The target is the delta subunit of ATP synthase from Eubacteriales, or possibly one domain of it. Its binding site is a helical surface with a hydrophobic centre and a polar, partly acidic rim. The binder is a 126-residue nanobody.

Target sequence: MTEIAKAYGKTLYDLAVECESVEQMLDEITTLRQAFEENPQFLTLMNTPNLTKEERVSIVDETFGGKIHIYLLNFLKIIAENGTAHEFIDTARQFRNEYNWENGIETVTVVSAVALGAKQEAQLVEKLSQVTGKTIHLEKKVDPAVIGGIRLQMEGLQMDGTVKNKLDAIRSRLLHTIA

Starting nanobody: QVQLVESGGGLVQPGGSLRLSCAASGFVFLGFAMNWVRQPPGKGLEWVSGISFFKSTTTYADSVEGRFTIIRDNDKKMVYLQMTSLKTEDTAVYYCAKDKEPFSDGSPDIDDLDSEGQGTQVTVSS

Structure prediction before any mutation:
Amino acid sequence: MTEIAKAYGKTLYDLAVECESVEQMLDEITTLRQAFEENPQFLTLMNTPNLTKEERVSIVDETFGGKIHIYLLNFLKIIAENGTAHEFIDTARQFRNEYNWENGIETVTVVSAVALGAKQEAQLVEKLSQVTGKTIHLEKKVDPAVIGGIRLQMEGLQMDGTVKNKLDAIRSRLLHTIA
Amino acid sequence: QVQLVESGGGLVQPGGSLRLSCAASGFVFLGFAMNWVRQPPGKGLEWVSGISFFKSTTTYADSVEGRFTIIRDNDKKMVYLQMTSLKTEDTAVYYCAKDKEPFSDGSPDIDDLDSEGQGTQVTVSS
Repeated sequence: MTEIAKAYGKTLYDLAVECESVEQMLDEITTLRQAFEENPQFLTLMNTPNLTKEERVSIVDETFGGKIHIYLLNFLKIIAENGTAHEFIDTARQFRNEYNWENGIETVTVVSAVALGAKQEAQLVEKLSQVTGKTIHLEKKVDPAVIGGIRLQMEGLQMDGTVKNKLDAIRSRLLHTIA
Repeated sequence: QVQLVESGGGLVQPGGSLRLSCAASGFVFLGFAMNWVRQPPGKGLEWVSGISFFKSTTTYADSVEGRFTIIRDNDKKMVYLQMTSLKTEDTAVYYCAKDKEPFSDGSPDIDDLDSEGQGTQVTVSS
């Protein structure tokens, strides 16, 4: 993650706090991140030399105007204009990192060979919360090729050896349930 | 509370150089374009220069382009105006100004700016 994306994400978060729109902007920036990851051609278009700065800004305004918070809309216009639109994905991640830090939340990605059932998800979230002392935001992926049948990934947690041992125990327990 | 504190003004001869400073606080500095505006004796405010949020783009009034340089230091929350080849016409009180809206490029329209400081006097006299 670049220093530019870190600065952008923190700045957007601090502005969201100031205008009391954190939950709205978190939802909107997360939705945009997902949309751009699924359709990377939009961010590529914003960086192409074939469009003028005015054309880039107009596309952003026509696409998102009236649909998102004005601060987020203005941010999109500026990064489109100045050629830093490629920083948006990591900017959105940093915004969530700032939110998670402020609210004691840890994002955990579980990659499993088969989809988890709702009961398995609830048990995993409960155990991860007990181990970390934080509220757990679980992201799920299914990858039949995953080595060991399941993988747990933490995005924001500083871990010591004790936490790693407890996470390995959780992983092993979950594998016995799935398998 | 937004606070903008200008300094570095003084008396200088034509052709001289001077560097103005602006210390900013009380707002999310990185999110805003910053500007210099000036008020010549007996005249209204006029825009001099702007720098977009973060530090991506600089703009200048025609009368100062090539002689003045606007700089921002995001770590120290400072804005500078490096002035060279000064002329008697540059005599004014100089004010640091923030754009009213975040994520903008710096506005030549005075009505889009917040100017909160007392300013710093620059006098260019032979």

Numbering runs sequentially along each chain, not by an antibody scheme. All structures and outcomes here are computed, and none is measured.

At the start, binder F103 lies against target T11, L12, L15, Y71, N74 and F75. Binder F53 and F54 surround target Y8, and binder D105 sits near the like-charged target E81. Each variant is made from the best design so far, the incumbent, and compared with it.

## Variant 1

Which direction does binding move with L30F, F32Y, P102L and F103P?

Result: Downward, the prediction says, and no reliable pose emerges. Proline cannot span the patch from target L12 to F75 as the ring of binder F103 does, though any of the four replacements may contribute.

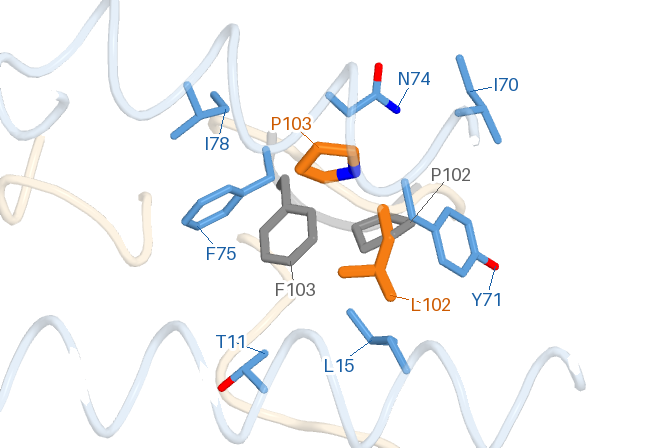
F103P and P102L overlaid on the incumbent's pose near target L15, Y71 and F75, with old side chains gray, new ones orange and target residues blue. In every panel, a dashed line is a polar contact in that particular model; the text counts only contacts that most of the models share.

## Variant 2

Do G31D and F53P raise binding?

Result: They don't; they lower predicted binding and leave the pose uncertain. Proline removes the ring resting on target Y8 and I78, while aspartate adds bulk and charge where glycine grazes target T11. Either could be costly.

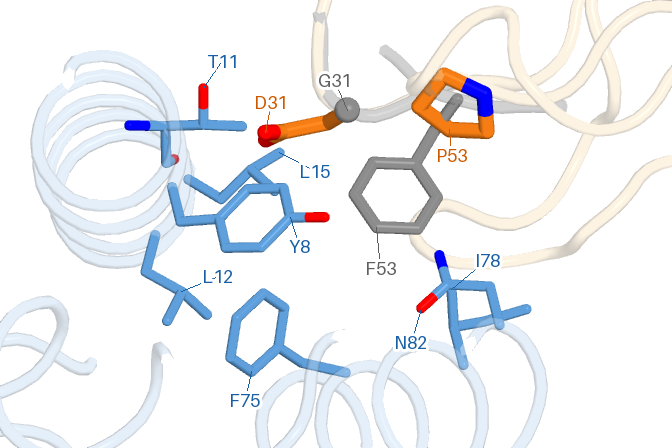
F53P and G31D overlaid on the incumbent's pose near target Y8, T11 and I78.

## Variant 3

If L30S and S104D are the only differences from the incumbent, does binding remain the same?

Result: No, it is predicted to increase, and both carry forward. Leucine 30 only leans on target T11, whereas serine hydrogen-bonds to it, a natural pairing with threonine. Binder V28 also reaches target E18. Position 104 skims target I78 before and after, and neither replacement is tested alone.

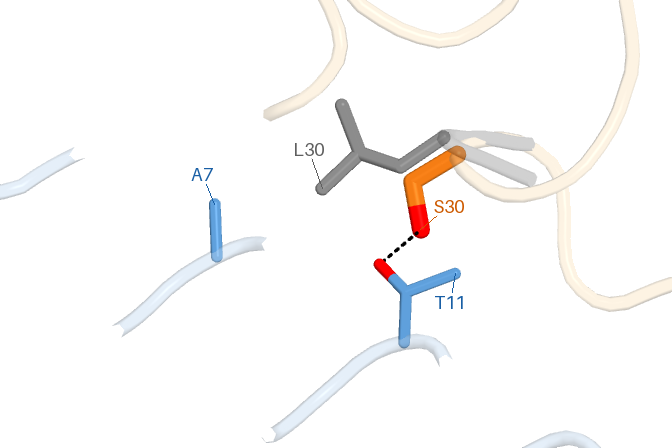
L30S beside target A7 and T11.

## Variant 4

Is the variant with S30P and F103L going to bind the target worse?

Result: No, about equally in the model, so the incumbent stays. Proline gives up the hydrogen bond to target T11, and leucine keeps only target L15 and Y71 of the ring's neighbours. The contacts do not explain why these losses are tolerated.

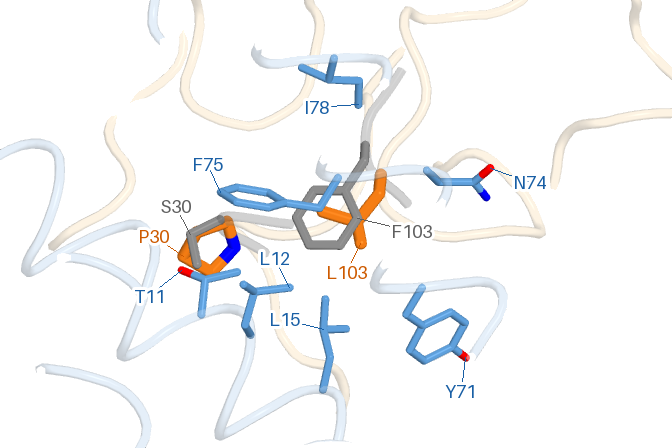
F103L and S30P with target T11, L15 and Y71.

## Variant 5

Which way does binding move with F54I and F103L?

Result: Sharply upward in the prediction, and both join the incumbent. Position 54 trades target I4 for T11 while keeping A7 and Y8, and binder L103 again contacts target L15 and Y71. Binder F53 leaves target Y8, but binder K55 now meets target N82 and T84, hydrogen-bonding to the N82 backbone. The gain may reflect this wider resettling.

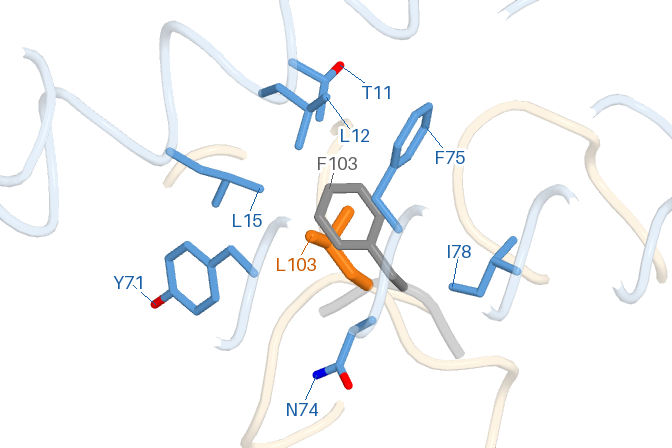
F103L among target L15, Y71 and F75.

## Variant 6

Do V28T, F53V, I54F and S56V raise binding?

Result: They do, as computed, and all four carry forward. Threonine 28 keeps valine's branched shape against target D14 and L15, and adds side-chain and backbone hydrogen bonds to target E18. Binder V53 still contacts target I78, while the restored F54 now lies against target Y8, T11, F75 and I78, perhaps because its smaller neighbour leaves room. Binder V56 gains target N82 and binder L103 gains target I78, although binder K55 loses its contacts.

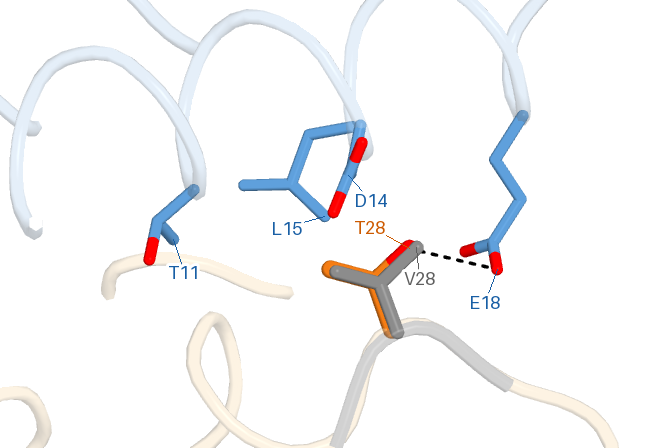
V28T with target D14, L15 and E18.

## Variant 7

If only G31L, V56S, D104S and D105G change, does binding remain the same?

Result: No, it is predicted to fall steeply, with no dependable pose. Binder G31 lies just off target T11 and L15, so leucine may not fit. Removing the acid near target E81 does not rescue the combination.

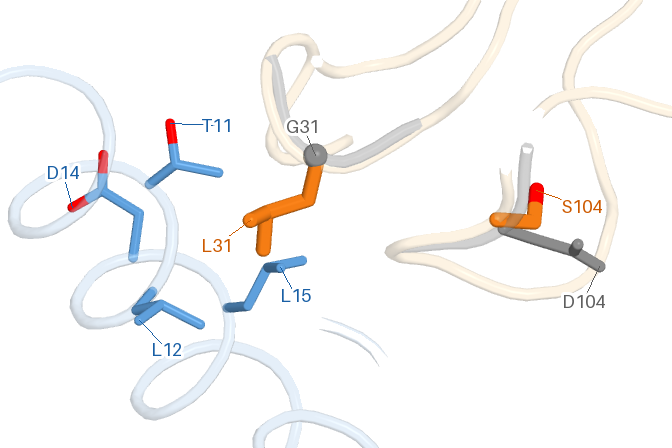
G31L and D104S overlaid on the incumbent's pose near target T11, D14 and L15.

## Variant 8

Will the variant with F27N, V56I, L103F and D105Y bind worse?

Result: Yes, far worse by prediction. Yet binder N27 reaches target D14, I56 retains target N82, F103 regains its broad footprint, and Y105 swaps charge repulsion for a hydrogen bond to target E81. Binder T28 loses its backbone bond to target E18, and binder F54 leaves target T11. The larger residues may disturb the fit, but contacts alone hardly explain such a drop.

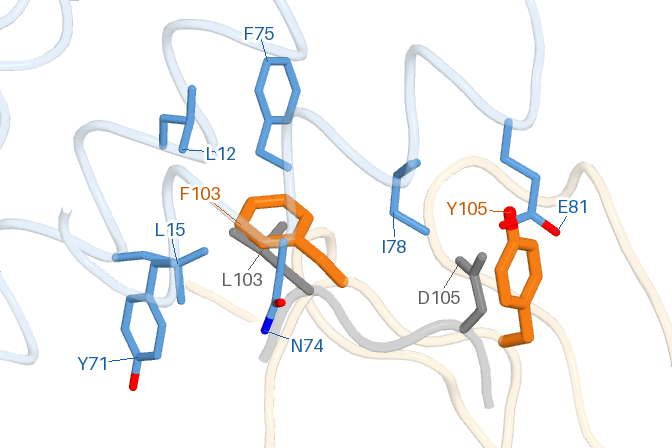
L103F and D105Y with target Y71, I78 and E81.

## Variant 9

Which direction does binding move with G31V and L103E?

Result: Far downward in the model, and the pose is unresolved. Glutamate brings charge to the spot where leucine covers target L15, Y71 and I78, probably a poor match for that hydrophobic patch. Valine may also crowd position 31.

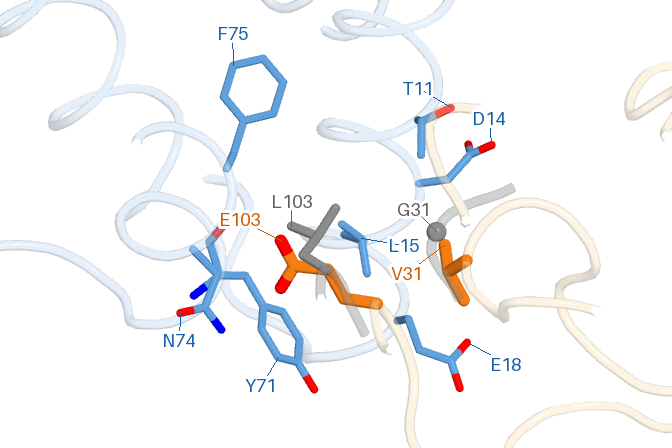
L103E and G31V with target T11, L15 and Y71.

## Variant 10

Do S30T, V53Y, P102L and L103W raise binding?

Result: They don't; expected binding drops greatly, with no trustworthy pose. All four enlarge residues already touching target T11, L15, Y71 or I78, so crowding is plausible. Losing proline may also loosen the loop.

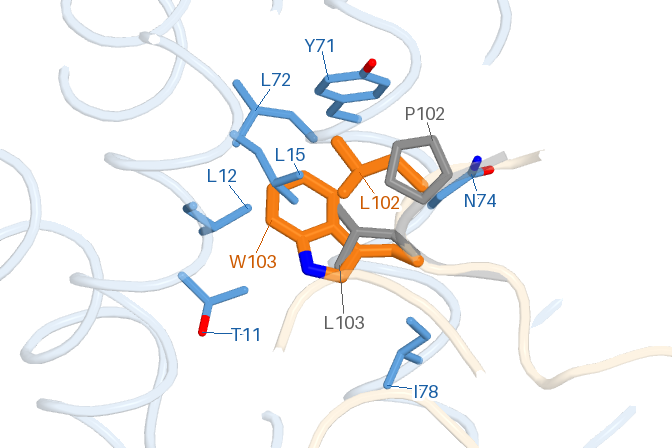
L103W and P102L overlaid on the incumbent's pose near target L15 and Y71.

## Variant 11

With F32L and F54A as the only differences, does binding stay the same?

Result: No, computed binding decreases greatly. Alanine gives up the ring's contacts with target Y8, T11, F75 and I78, probably leaving hydrophobic surface uncovered. Position 32 loses only glancing contacts with target L15 and E18, though its share is not isolated.

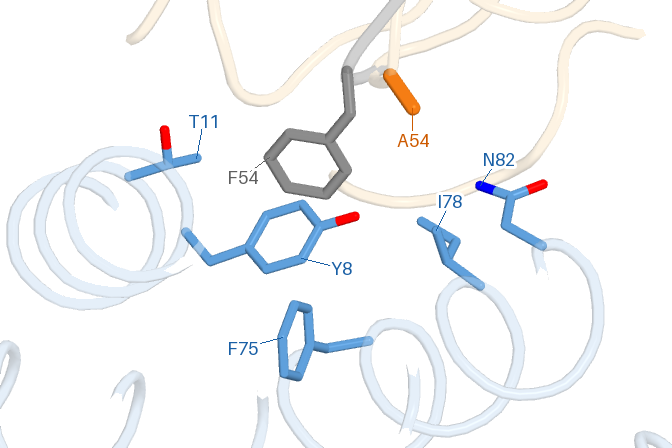
F54A with target Y8, F75 and I78.

## Variant 12

Is the variant with S30F, F32Y, V53L and V56I going to bind worse?

Result: Yes, much worse, according to the prediction. Binder F30 touches target T11 without serine's hydrogen bond, L53 stays on target I78, and I56 only brushes target N82. Binder Y32 gains contact with target L15 and a hydrogen bond to E18, but the added bulk may outweigh these gains.

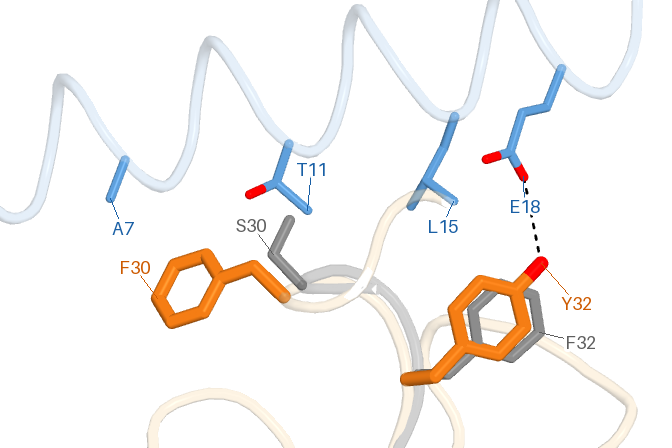
F32Y and S30F with target T11, L15 and E18.

## Variant 13

Which way does binding go with F54I and V56A?

Result: Downward, as modelled. Isoleucine keeps only target Y8, and alanine loses target N82. Binder I54 belongs to a large gain in variant 5, beside F53, so its value may depend on its neighbours.

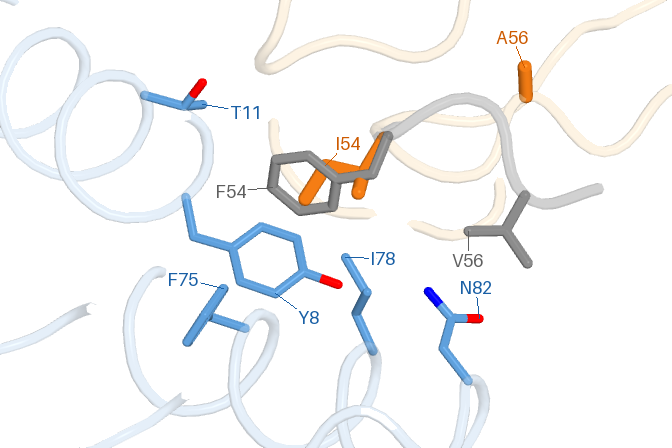
F54I and V56A with target Y8, F75 and N82.

## Variant 14

Do L103K and D105P raise binding?

Result: They don't; predicted binding is far lower, and no pose is reliable. Like glutamate, lysine would carry charge onto target L15, Y71 and I78. Proline removes the repulsion with target E81 but may distort the loop.

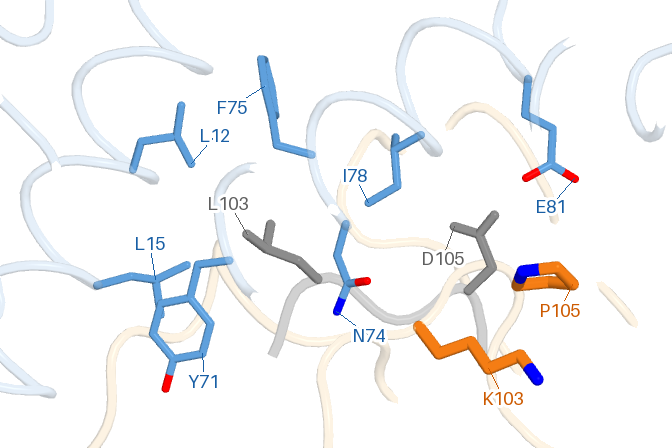
L103K and D105P overlaid on the incumbent's pose near target L15, Y71 and E81.

## Variant 15

If S30P and V56S are the only changes, does binding remain the same?

Result: Yes, roughly, in the prediction, and the incumbent stays. Proline again forfeits the hydrogen bond to target T11. Serine 56 replaces valine's packing against target N82 with a hydrogen bond, and binder F32 settles onto target L15, which may compensate.

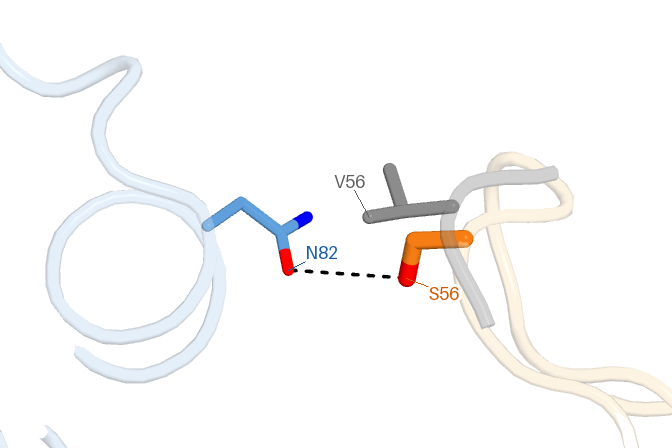
V56S beside target N82.

## Variant 16

Will the variant with F27H, G31I, V53Q and D105Q bind worse?

Result: Yes, far worse as computed, without a settled pose. Isoleucine may crowd target T11 and L15, and glutamine 53 offers a polar group to hydrophobic target I78. The effects of the replacements near target E18 and E81 cannot be separated from these.

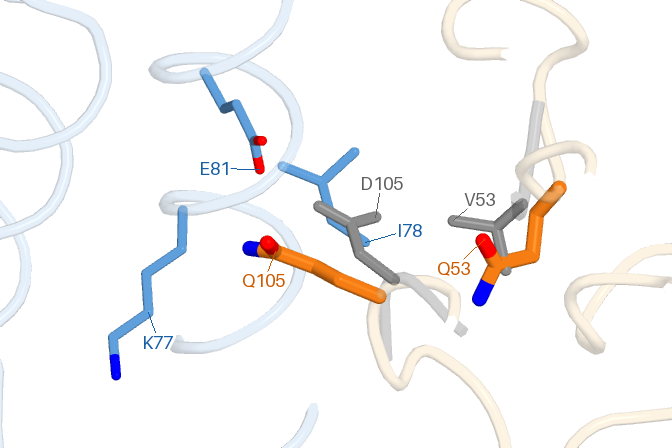
D105Q and V53Q with target K77, I78 and E81.

## What the target wants

The best design is variant 6, predicted to bind far better than the start. It carries V28T, L30S, F53V, S56V, F103L and S104D.

Final sequence: QVQLVESGGGLVQPGGSLRLSCAASGFTFSGFAMNWVRQPPGKGLEWVSGISVFKVTTTYADSVEGRFTIIRDNDKKMVYLQMTSLKTEDTAVYYCAKDKEPLDDGSPDIDDLDSEGQGTQVTVSS

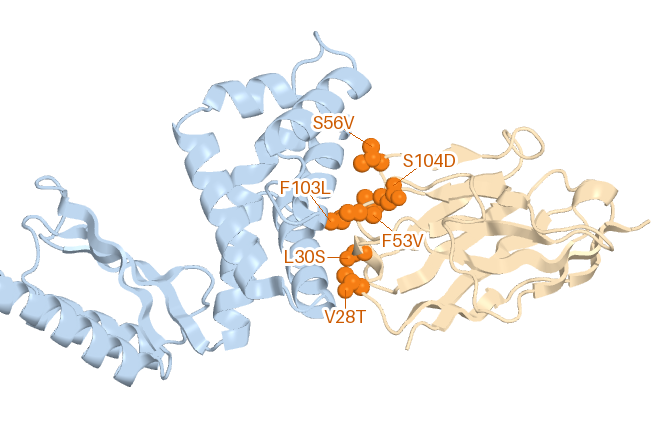
The final complex, with the target pale blue, the binder pale orange and side chains that differ from the start as orange spheres.

The predictions favor a hydrophobic centre of moderate bulk. Binder F54 covers target Y8, T11, F75 and I78 beside a compact V53, while binder P102 and L103 cover target L15 and Y71.

At the rim they favor small side chains: threonine at binder 28 to hydrogen-bond with target E18, serine at 30 beside target T11, and valine at 56 against target N82. Proline at 30 with serine at 56 is about as good.

They disfavor charge at binder 103, alanine at 54, proline at 53 or 103, and enlarging several interface residues together. Every variant replacing binder G31 also ranks lower. Each of these cautions comes from combined replacements, and more contacts alone do not ensure stronger predicted binding.